Mutational analysis of a minibinder against a Sphingobacterium DUF4440 domain-containing protein

The target is a DUF4440 domain-containing protein from Sphingobacterium.

Target sequence: MEDQILDLEREYWQGMASLDYGTVRDLTYFPCTVVSKDGVKYIDEPTYKKYFDMGEGMKMEILGITEAVVQMFSKSFATIGYLVEIEVENQGQVRKSKCACSSTWIQENGKWKCSMHTEVDYSPSQAL

Starting binder sequence: SRRERRRRLRRVLRRIRRRLRKNGEGPPGPMYSMLRRFLLIAAADDDPDIETLDTLDRIAEILA

Folding the sequences together gives this model.
Amino acid sequence: MEDQILDLEREYWQGMASLDYGTVRDLTYFPCTVVSKDGVKYIDEPTYKKYFDMGEGMKMEILGITEAVVQMFSKSFATIGYLVEIEVENQGQVRKSKCACSSTWIQENGKWKCSMHTEVDYSPSQAL
Amino acid sequence: SRRERRRRLRRVLRRIRRRLRKNGEGPPGPMYSMLRRFLLIAAADDDPDIETLDTLDRIAEILA
């Protein structure tokens, strides 16, 4: 069960990196809640698709997910907190970074879907 | 020219940042992380190509 939630989180990030909307859509509960240092957004599927298409032309690689903690509250409700390291490249220029993240996973019709995602920058040496 | 492309870059980045503030920072989770890093790379680019500028224009339109 805990390994399943971590695998779902990995699949979500890989779907984003591969610009695979079908995978990302199927793993998202709509409307979904997104939280960051800049606020709270409640996003329906049409709006999500529009924002997803921003990624066309961008290159991201998932370098790893570490320090994952999964909590199974029921057969249909779990949370995960973790660190993710990503790399974004354009015209040969690269930025690596880490984010501290959490996600809420719920089952809908027997399928796990992410209903909430929170992330903050985790770059103590750069942020300071 | 490179100078013209750099001026175009500065204008579109200002527009994107303004629209992100107005719209509450735009896209969900992983897409937001990717967008932010892409914008950081672009902001430091002394010689942006047309593909980068066209991508930024499209992002600005999505945020309009």

All structures and binding effects described here come from computational prediction, and none has been measured.

(1) Mutating proline 28 to valine, in the loop between the binder's first two helices, is predicted to leave binding about the same. Proline rests against target Val34, Ile43, Tyr48 and Tyr51, and valine keeps all of these but Tyr48. Nearby, binder Gly24 gains a backbone hydrogen bond to target Lys41, and binder Glu25 replaces Pro27 against target Tyr51. The loop appears able to adjust around either small nonpolar residue. The starting design remains the parent.

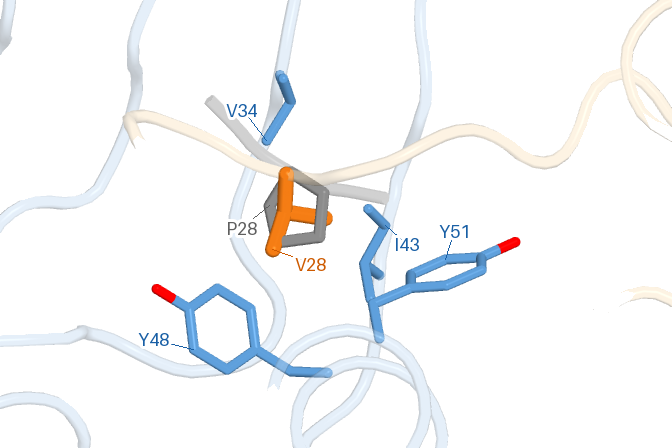
Proline 28 to valine, with the old side chain in gray, the new one in orange, and target Val34, Ile43, Tyr48 and Tyr51 in blue. Here and below, any dashes link polar atoms that lie close in one sampled model; the discussion ignores those that don't recur across predictions.

(2) The mutation of arginine 37 to glutamate, in binder helix 2, is predicted to stabilize the complex greatly. Both residues lie against target Val88 and Ser97 and form a hydrogen bond with the serine. What changes is the salt bridge, which moves from target Asp121 to target Arg95. A negative charge probably suits this site because it pairs with Arg95, which an arginine would tend to repel, while glutamate is long enough to preserve the packing. This mutant becomes the parent.

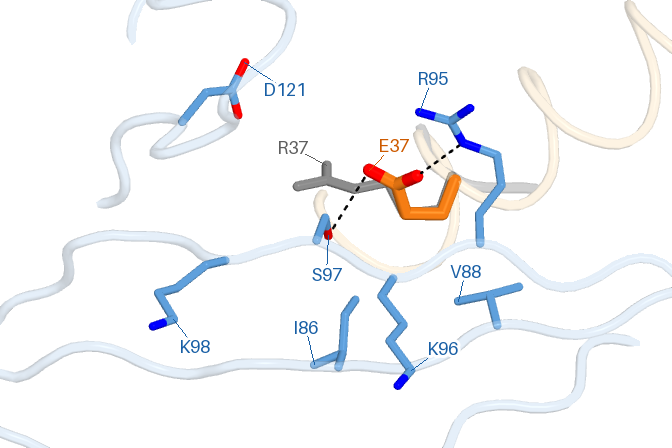
Arginine 37 to glutamate, shown with target Val88, Arg95, Ser97 and Asp121.

(3) Changing glycine 26 to glutamate, in the binder's first loop, has little effect on predicted binding. Glycine only grazes target Lys41 and Tyr51. Glutamate forms a hydrogen bond to target Ser36 but also presses against target Asp38, so repulsion between the carboxylates may cancel the benefit. The parent is retained.

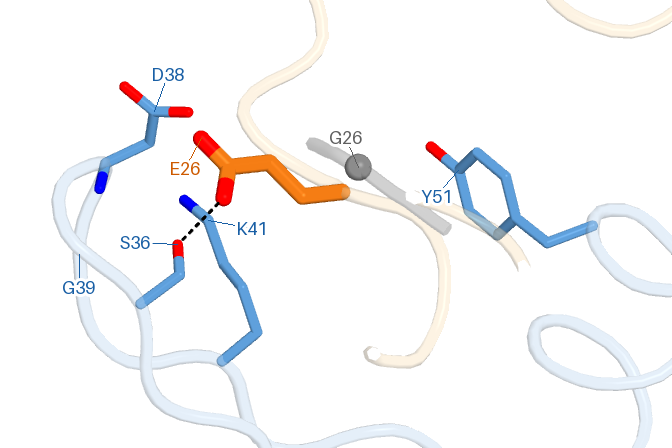
Glycine 26 to glutamate, shown with target Ser36, Asp38, Lys41 and Tyr51.

(4) A mutant carrying leucine 63 to aspartate, near the end of binder helix 3, is predicted to bind more weakly. Leucine sits against target Met54, whereas aspartate finds no lasting partner. The loss of this hydrophobic contact seems to outweigh polar gains elsewhere: a backbone hydrogen bond from binder Gly26 to target Tyr51, and a salt bridge from binder Arg58 to target Glu56. Leucine is kept.

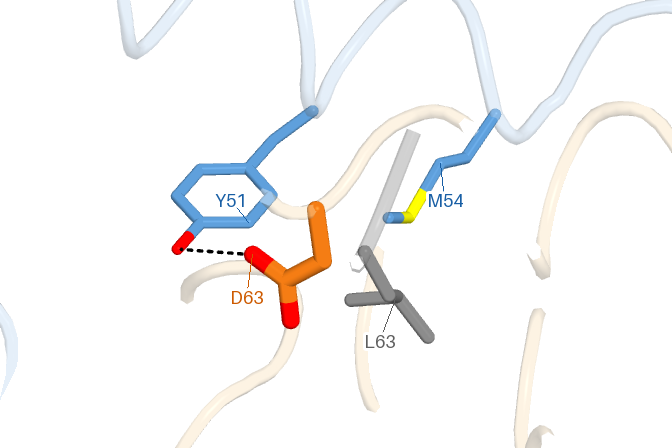
Leucine 63 to aspartate, beside target Tyr51 and Met54.

(5) With leucine 35 mutated to alanine in helix 2, the binder is expected to be about as strong as its parent. Leucine contacts target Met54, and alanine contacts target Met58 instead. A large side chain therefore seems dispensable at this part of the methionine-rich surface. The mutation is not carried forward.

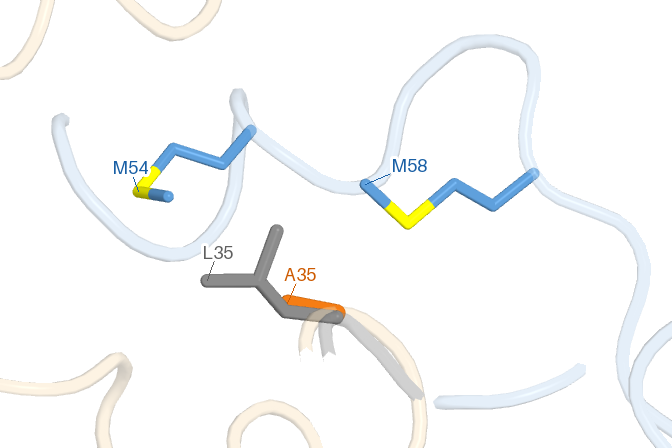
Leucine 35 to alanine, beside target Met54 and Met58.

(6) Mutating arginine 36 to histidine, also in binder helix 2, is predicted neither to stabilize nor to destabilize the complex appreciably. The salt bridge to target Asp121 disappears, and histidine makes no persistent contact in its place. That ion pair probably contributes little, as is common when water competes for the charges. The parent is unchanged.

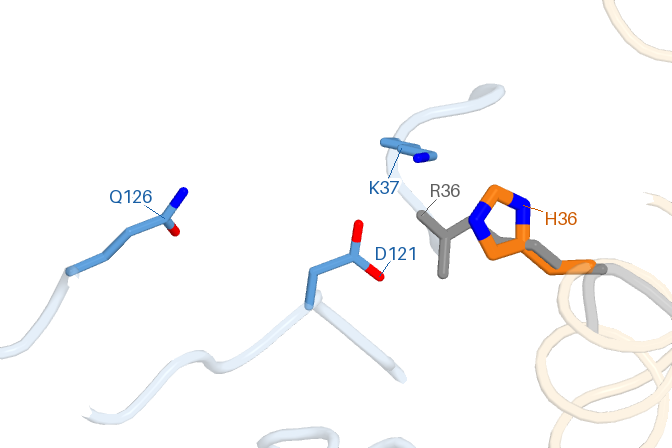
Arginine 36 to histidine, shown with target Lys37, Asp121 and Gln126.

(7) Combining arginine 36 to glycine with leucine 40 to glutamate, both in binder helix 2, leaves predicted binding essentially level. The bridge to target Asp121 is again lost. Glutamate lies along target Arg95 as leucine does, without forming a salt bridge, while binder Pro28 and Tyr32 gain packing against target Met16 and Ser36, respectively. Both positions appear tolerant in this parent, although opposing effects could be hidden in the pair. Neither mutation is kept.

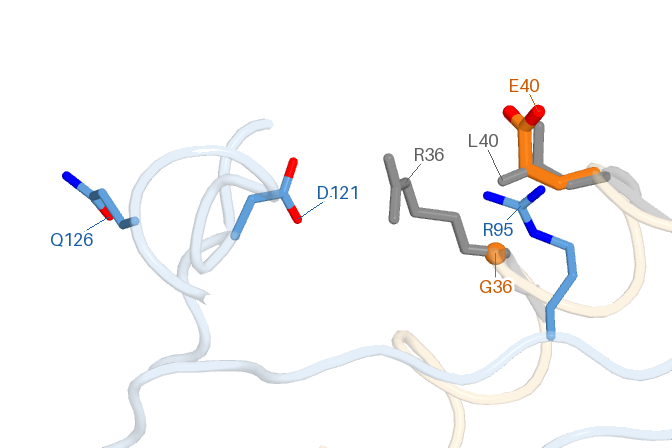
Arginine 36 to glycine and leucine 40 to glutamate, shown with target Arg95, Asp121 and Gln126.

(8) The mutation of tyrosine 32 to arginine, early in binder helix 2, is predicted to improve binding. Tyrosine offers a hydrogen bond to target Asp38, whereas arginine forms salt bridges with target Asp38 and Asp121 and leans on target Ser36. Pairing with these acids plausibly more than pays for the approach to the positively charged target Lys37. Elsewhere, binder Ile62 gains contact with target Asp53, and binder Ile41 loses contact with target Asn90. This mutant, carrying Arg32 and Glu37, becomes the parent.

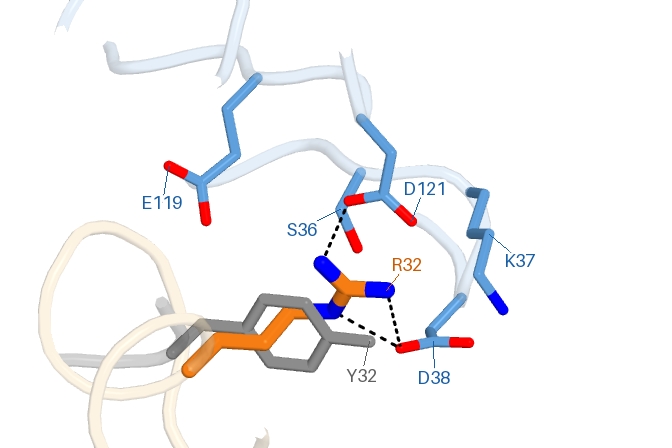
Tyrosine 32 to arginine, among target Ser36, Lys37, Asp38 and Asp121.

(9) Changing proline 30 to phenylalanine, near the start of binder helix 2, is predicted to make little difference to binding. The ring keeps proline's contacts with target Trp13 and Met16 and extends to target Tyr12 and His117. A backbone hydrogen bond to target Glu119 also appears, as does a hydrogen bond from binder Arg36 to target Ser97. The contacts do not explain why these additions bring no benefit. Proline stays.

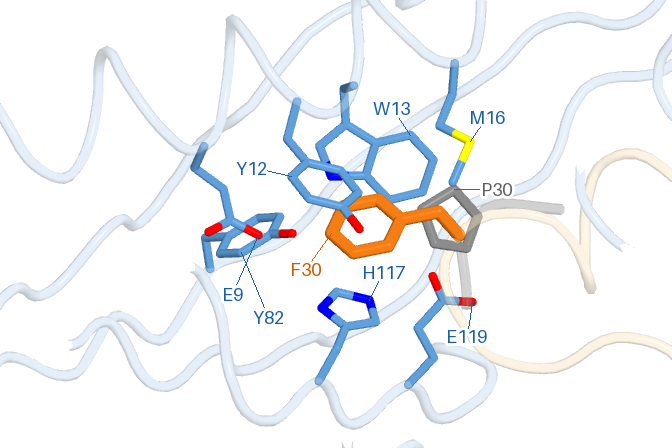
Proline 30 to phenylalanine, among target Tyr12, Trp13, Met16, His117 and Glu119.

(10) Mutating glutamate 37 to phenylalanine in binder helix 2 is predicted to destabilize the complex severely. Phenylalanine still covers target Val88 and Ser97 but cannot supply the salt bridge to target Arg95 or the hydrogen bond to Ser97. The binder also shifts, and its Leu40, Ile41 and Ile62 part from target Arg95, Val94 and Asp53, respectively. Packing alone is apparently insufficient at position 37, and the parent keeps glutamate.

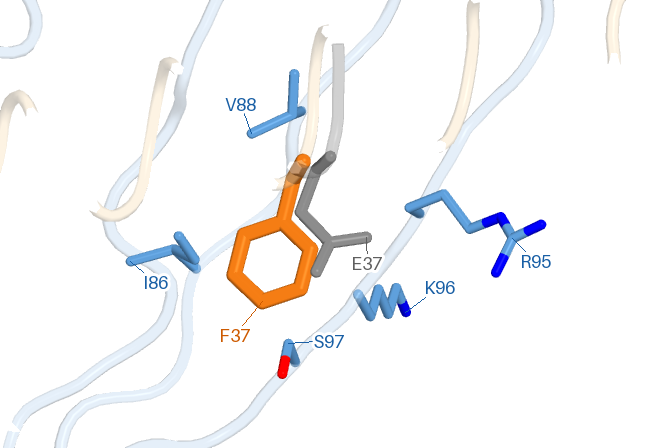
Glutamate 37 to phenylalanine, shown with target Val88, Arg95 and Ser97.

(11) A mutant combining leucine 40 to glutamate in helix 2 with aspartate 49 to isoleucine in the following loop is expected to be a far weaker binder. In the parent, Leu40 lies along target Arg95, and Asp49 meets target Gln91 through packing and a backbone hydrogen bond. The mutant cannot be placed reliably on the target, so its contacts are unknown. The tolerance of Glu40 in mutant 7 casts suspicion on the change at position 49, but the backgrounds differ and neither mutation is isolated. Both are discarded.

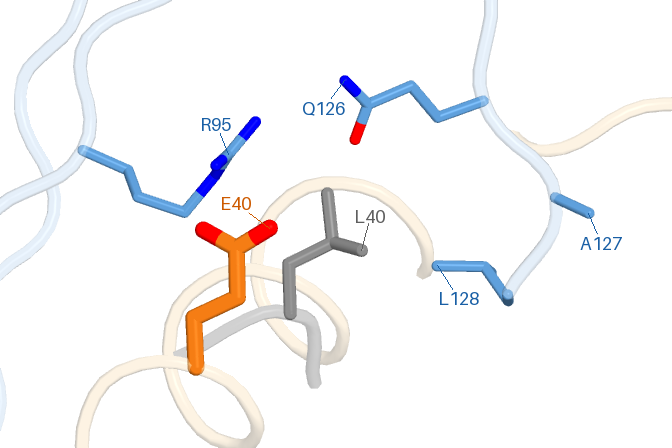
Leucine 40 to glutamate, with the mutant superimposed on the parent's pose, near target Arg95, Gln126, Ala127 and Leu128.

(12) The single mutation of leucine 40 to arginine in binder helix 2 is predicted to leave the complex about as stable as before. Arginine still lies against target Arg95 despite their like charges, perhaps because its aliphatic stem stands in for leucine. Binder Ile41 regains contact with target Asn90, while binder Ile62 loses target Asp53. The parent is retained.

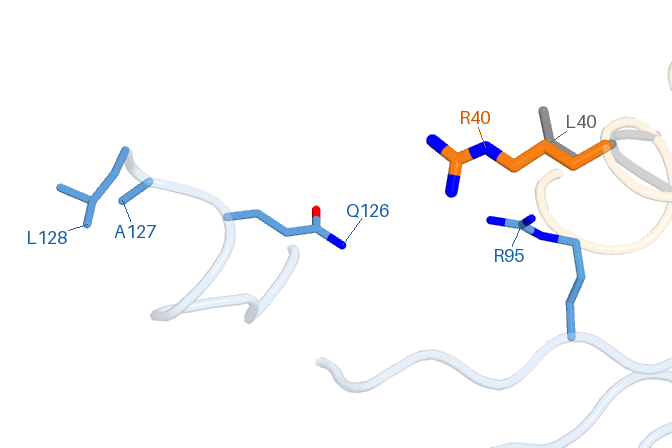
Leucine 40 to arginine, near target Arg95, Gln126, Ala127 and Leu128.

(13) Together, glutamate 37 to aspartate in binder helix 2 and aspartate 45 to serine in the following loop are predicted to impair binding. Binder Asp37 keeps the salt bridge to target Arg95 and the hydrogen bond to target Ser97 but no longer packs against that serine. Binder residue 45 only brushes target Gln91 in either form, though binder Asp47 loses its backbone hydrogen bond to this glutamine. The shorter acid, a disturbed loop or both could be responsible. Neither mutation is adopted.

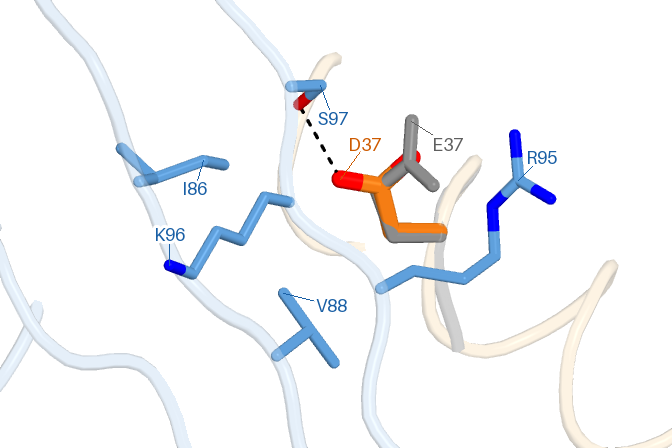
Glutamate 37 to aspartate, shown with target Val88, Arg95 and Ser97.

(14) Mutating glycine 29 to tyrosine and proline 30 to valine, at the start of binder helix 2, gives no appreciable change in predicted binding. Where glycine hardly reaches the target, tyrosine settles against target Tyr12 and His117. Valine keeps the contacts with target Trp13 and Met16 and adds Met60, and binder Arg36 gains a hydrogen bond to target Ser97. As in mutant 9, extra packing here brings no evident advantage, and the parent stands.

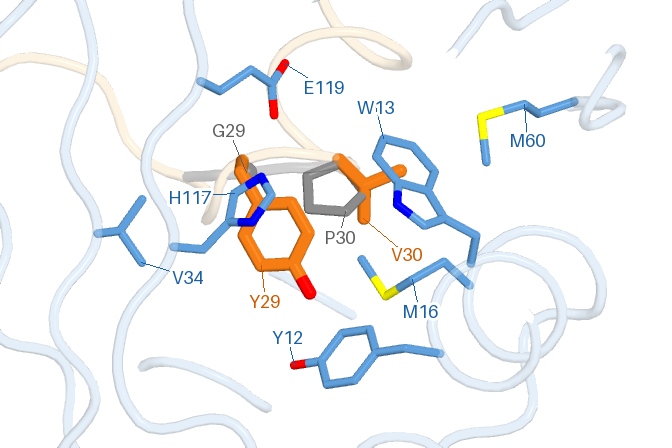
Glycine 29 to tyrosine and proline 30 to valine, among target Tyr12, Trp13, Met16, Met60 and His117.

(15) With isoleucine 59 mutated to tryptophan in helix 3, the binder is predicted to bind much more weakly. Tryptophan keeps the contacts with target Met54 and Met58 and adds a hydrogen bond to the Met54 backbone. Binder Arg32 gains a hydrogen bond to target Ser36, while binder Ile62 loses target Asp53. These changes do not account for so large a penalty, though the bulky indole may fit poorly where isoleucine sits. Isoleucine is kept.

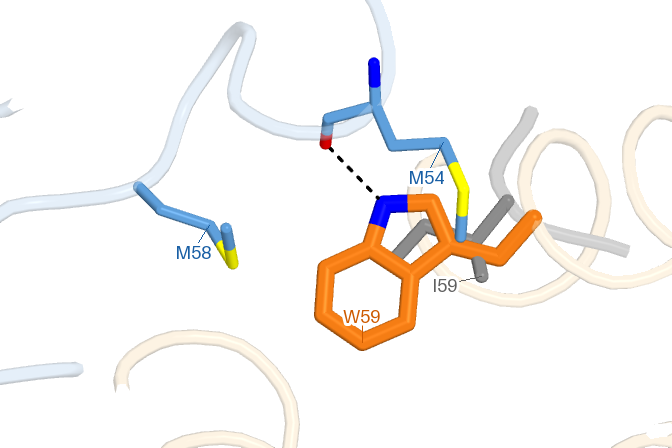
Isoleucine 59 to tryptophan, beside target Met54 and Met58.

(16) A mutant carrying glutamate 25 to alanine and proline 27 to isoleucine, both in the binder's first loop, is predicted to bind far more tightly. Glutamate only skims target Lys41 and Tyr51, whereas alanine nestles against target Asp38 and Lys41. Isoleucine retains proline's contacts with target Tyr51 and Met54. The surroundings also adjust: binder Asn23 gains a backbone hydrogen bond to target Tyr51, binder Met31 reaches target Met54, and binder Arg32 bonds to target Ser36 and no longer crowds target Lys37. In exchange, binder Gly24 and Pro28 lose their contacts with target Lys41 and Val34, respectively. Removing an acid near Asp38 and relaxing a proline constraint may let the loop seat better, but the two contributions cannot be separated. Both mutations are kept.

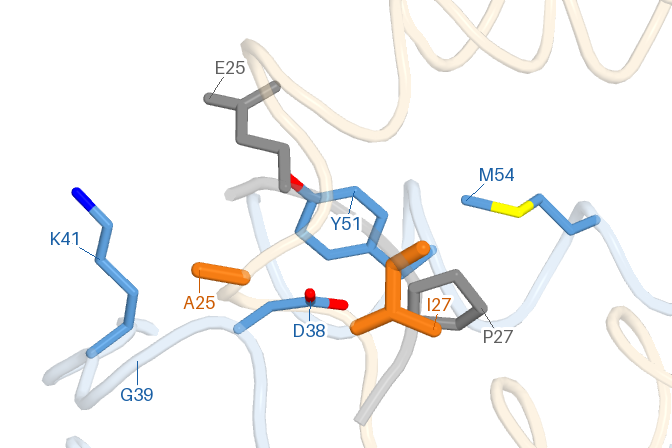
Glutamate 25 to alanine and proline 27 to isoleucine, with the parent superimposed on the mutant's pose, near target Asp38, Lys41, Tyr51 and Met54.

Mutant 16 is the best of the series. It differs from the starting design by Ala25, Ile27, Arg32 and Glu37, and is expected to be a much stronger binder.

Final binder sequence: SRRERRRRLRRVLRRIRRRLRKNGAGIPGPMRSMLREFLLIAAADDDPDIETLDTLDRIAEILA

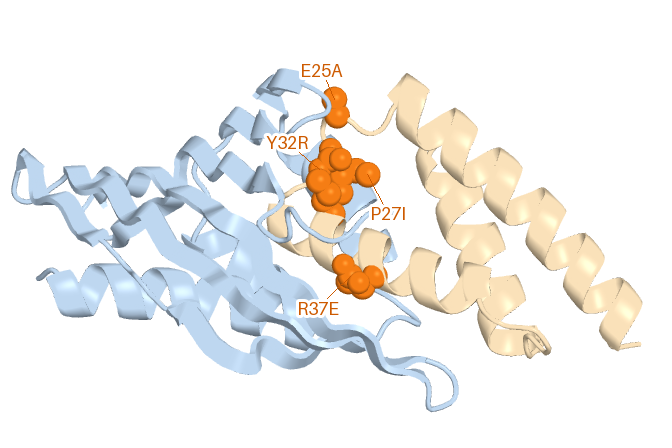
The final complex, with the target in pale blue, the binder in pale orange, and side chains that differ from the start as orange spheres.

Against this target, the predictions favor a helix 2 whose charges match their local partners: glutamate at binder position 37, facing target Arg95 and Ser97, and arginine at 32, facing target Asp38. They also favor aliphatic side chains against target Met54 and Met58, supplied by binder Ile59 and Leu63, and the nonpolar pair of Ala25 and Ile27 in the first loop. The modelled interface further includes binder Met34, Phe38 and Ile41 and the hydrogen bonds from binder Asp47, Asp49 and Thr52 to target Gln91, although none of these positions is tested alone.

The predictions disfavor arginine or phenylalanine at binder position 37, tryptophan at 59 and aspartate at 63, along with the combinations of Asp37 with Ser45 and Glu40 with Ile49. They are largely indifferent to the mutations tried at binder positions 26, 28, 29, 30, 35 and 36, even where these add contacts. Overall, they favor a side chain of suitable charge and size at the sensitive positions over one that simply touches more of the target.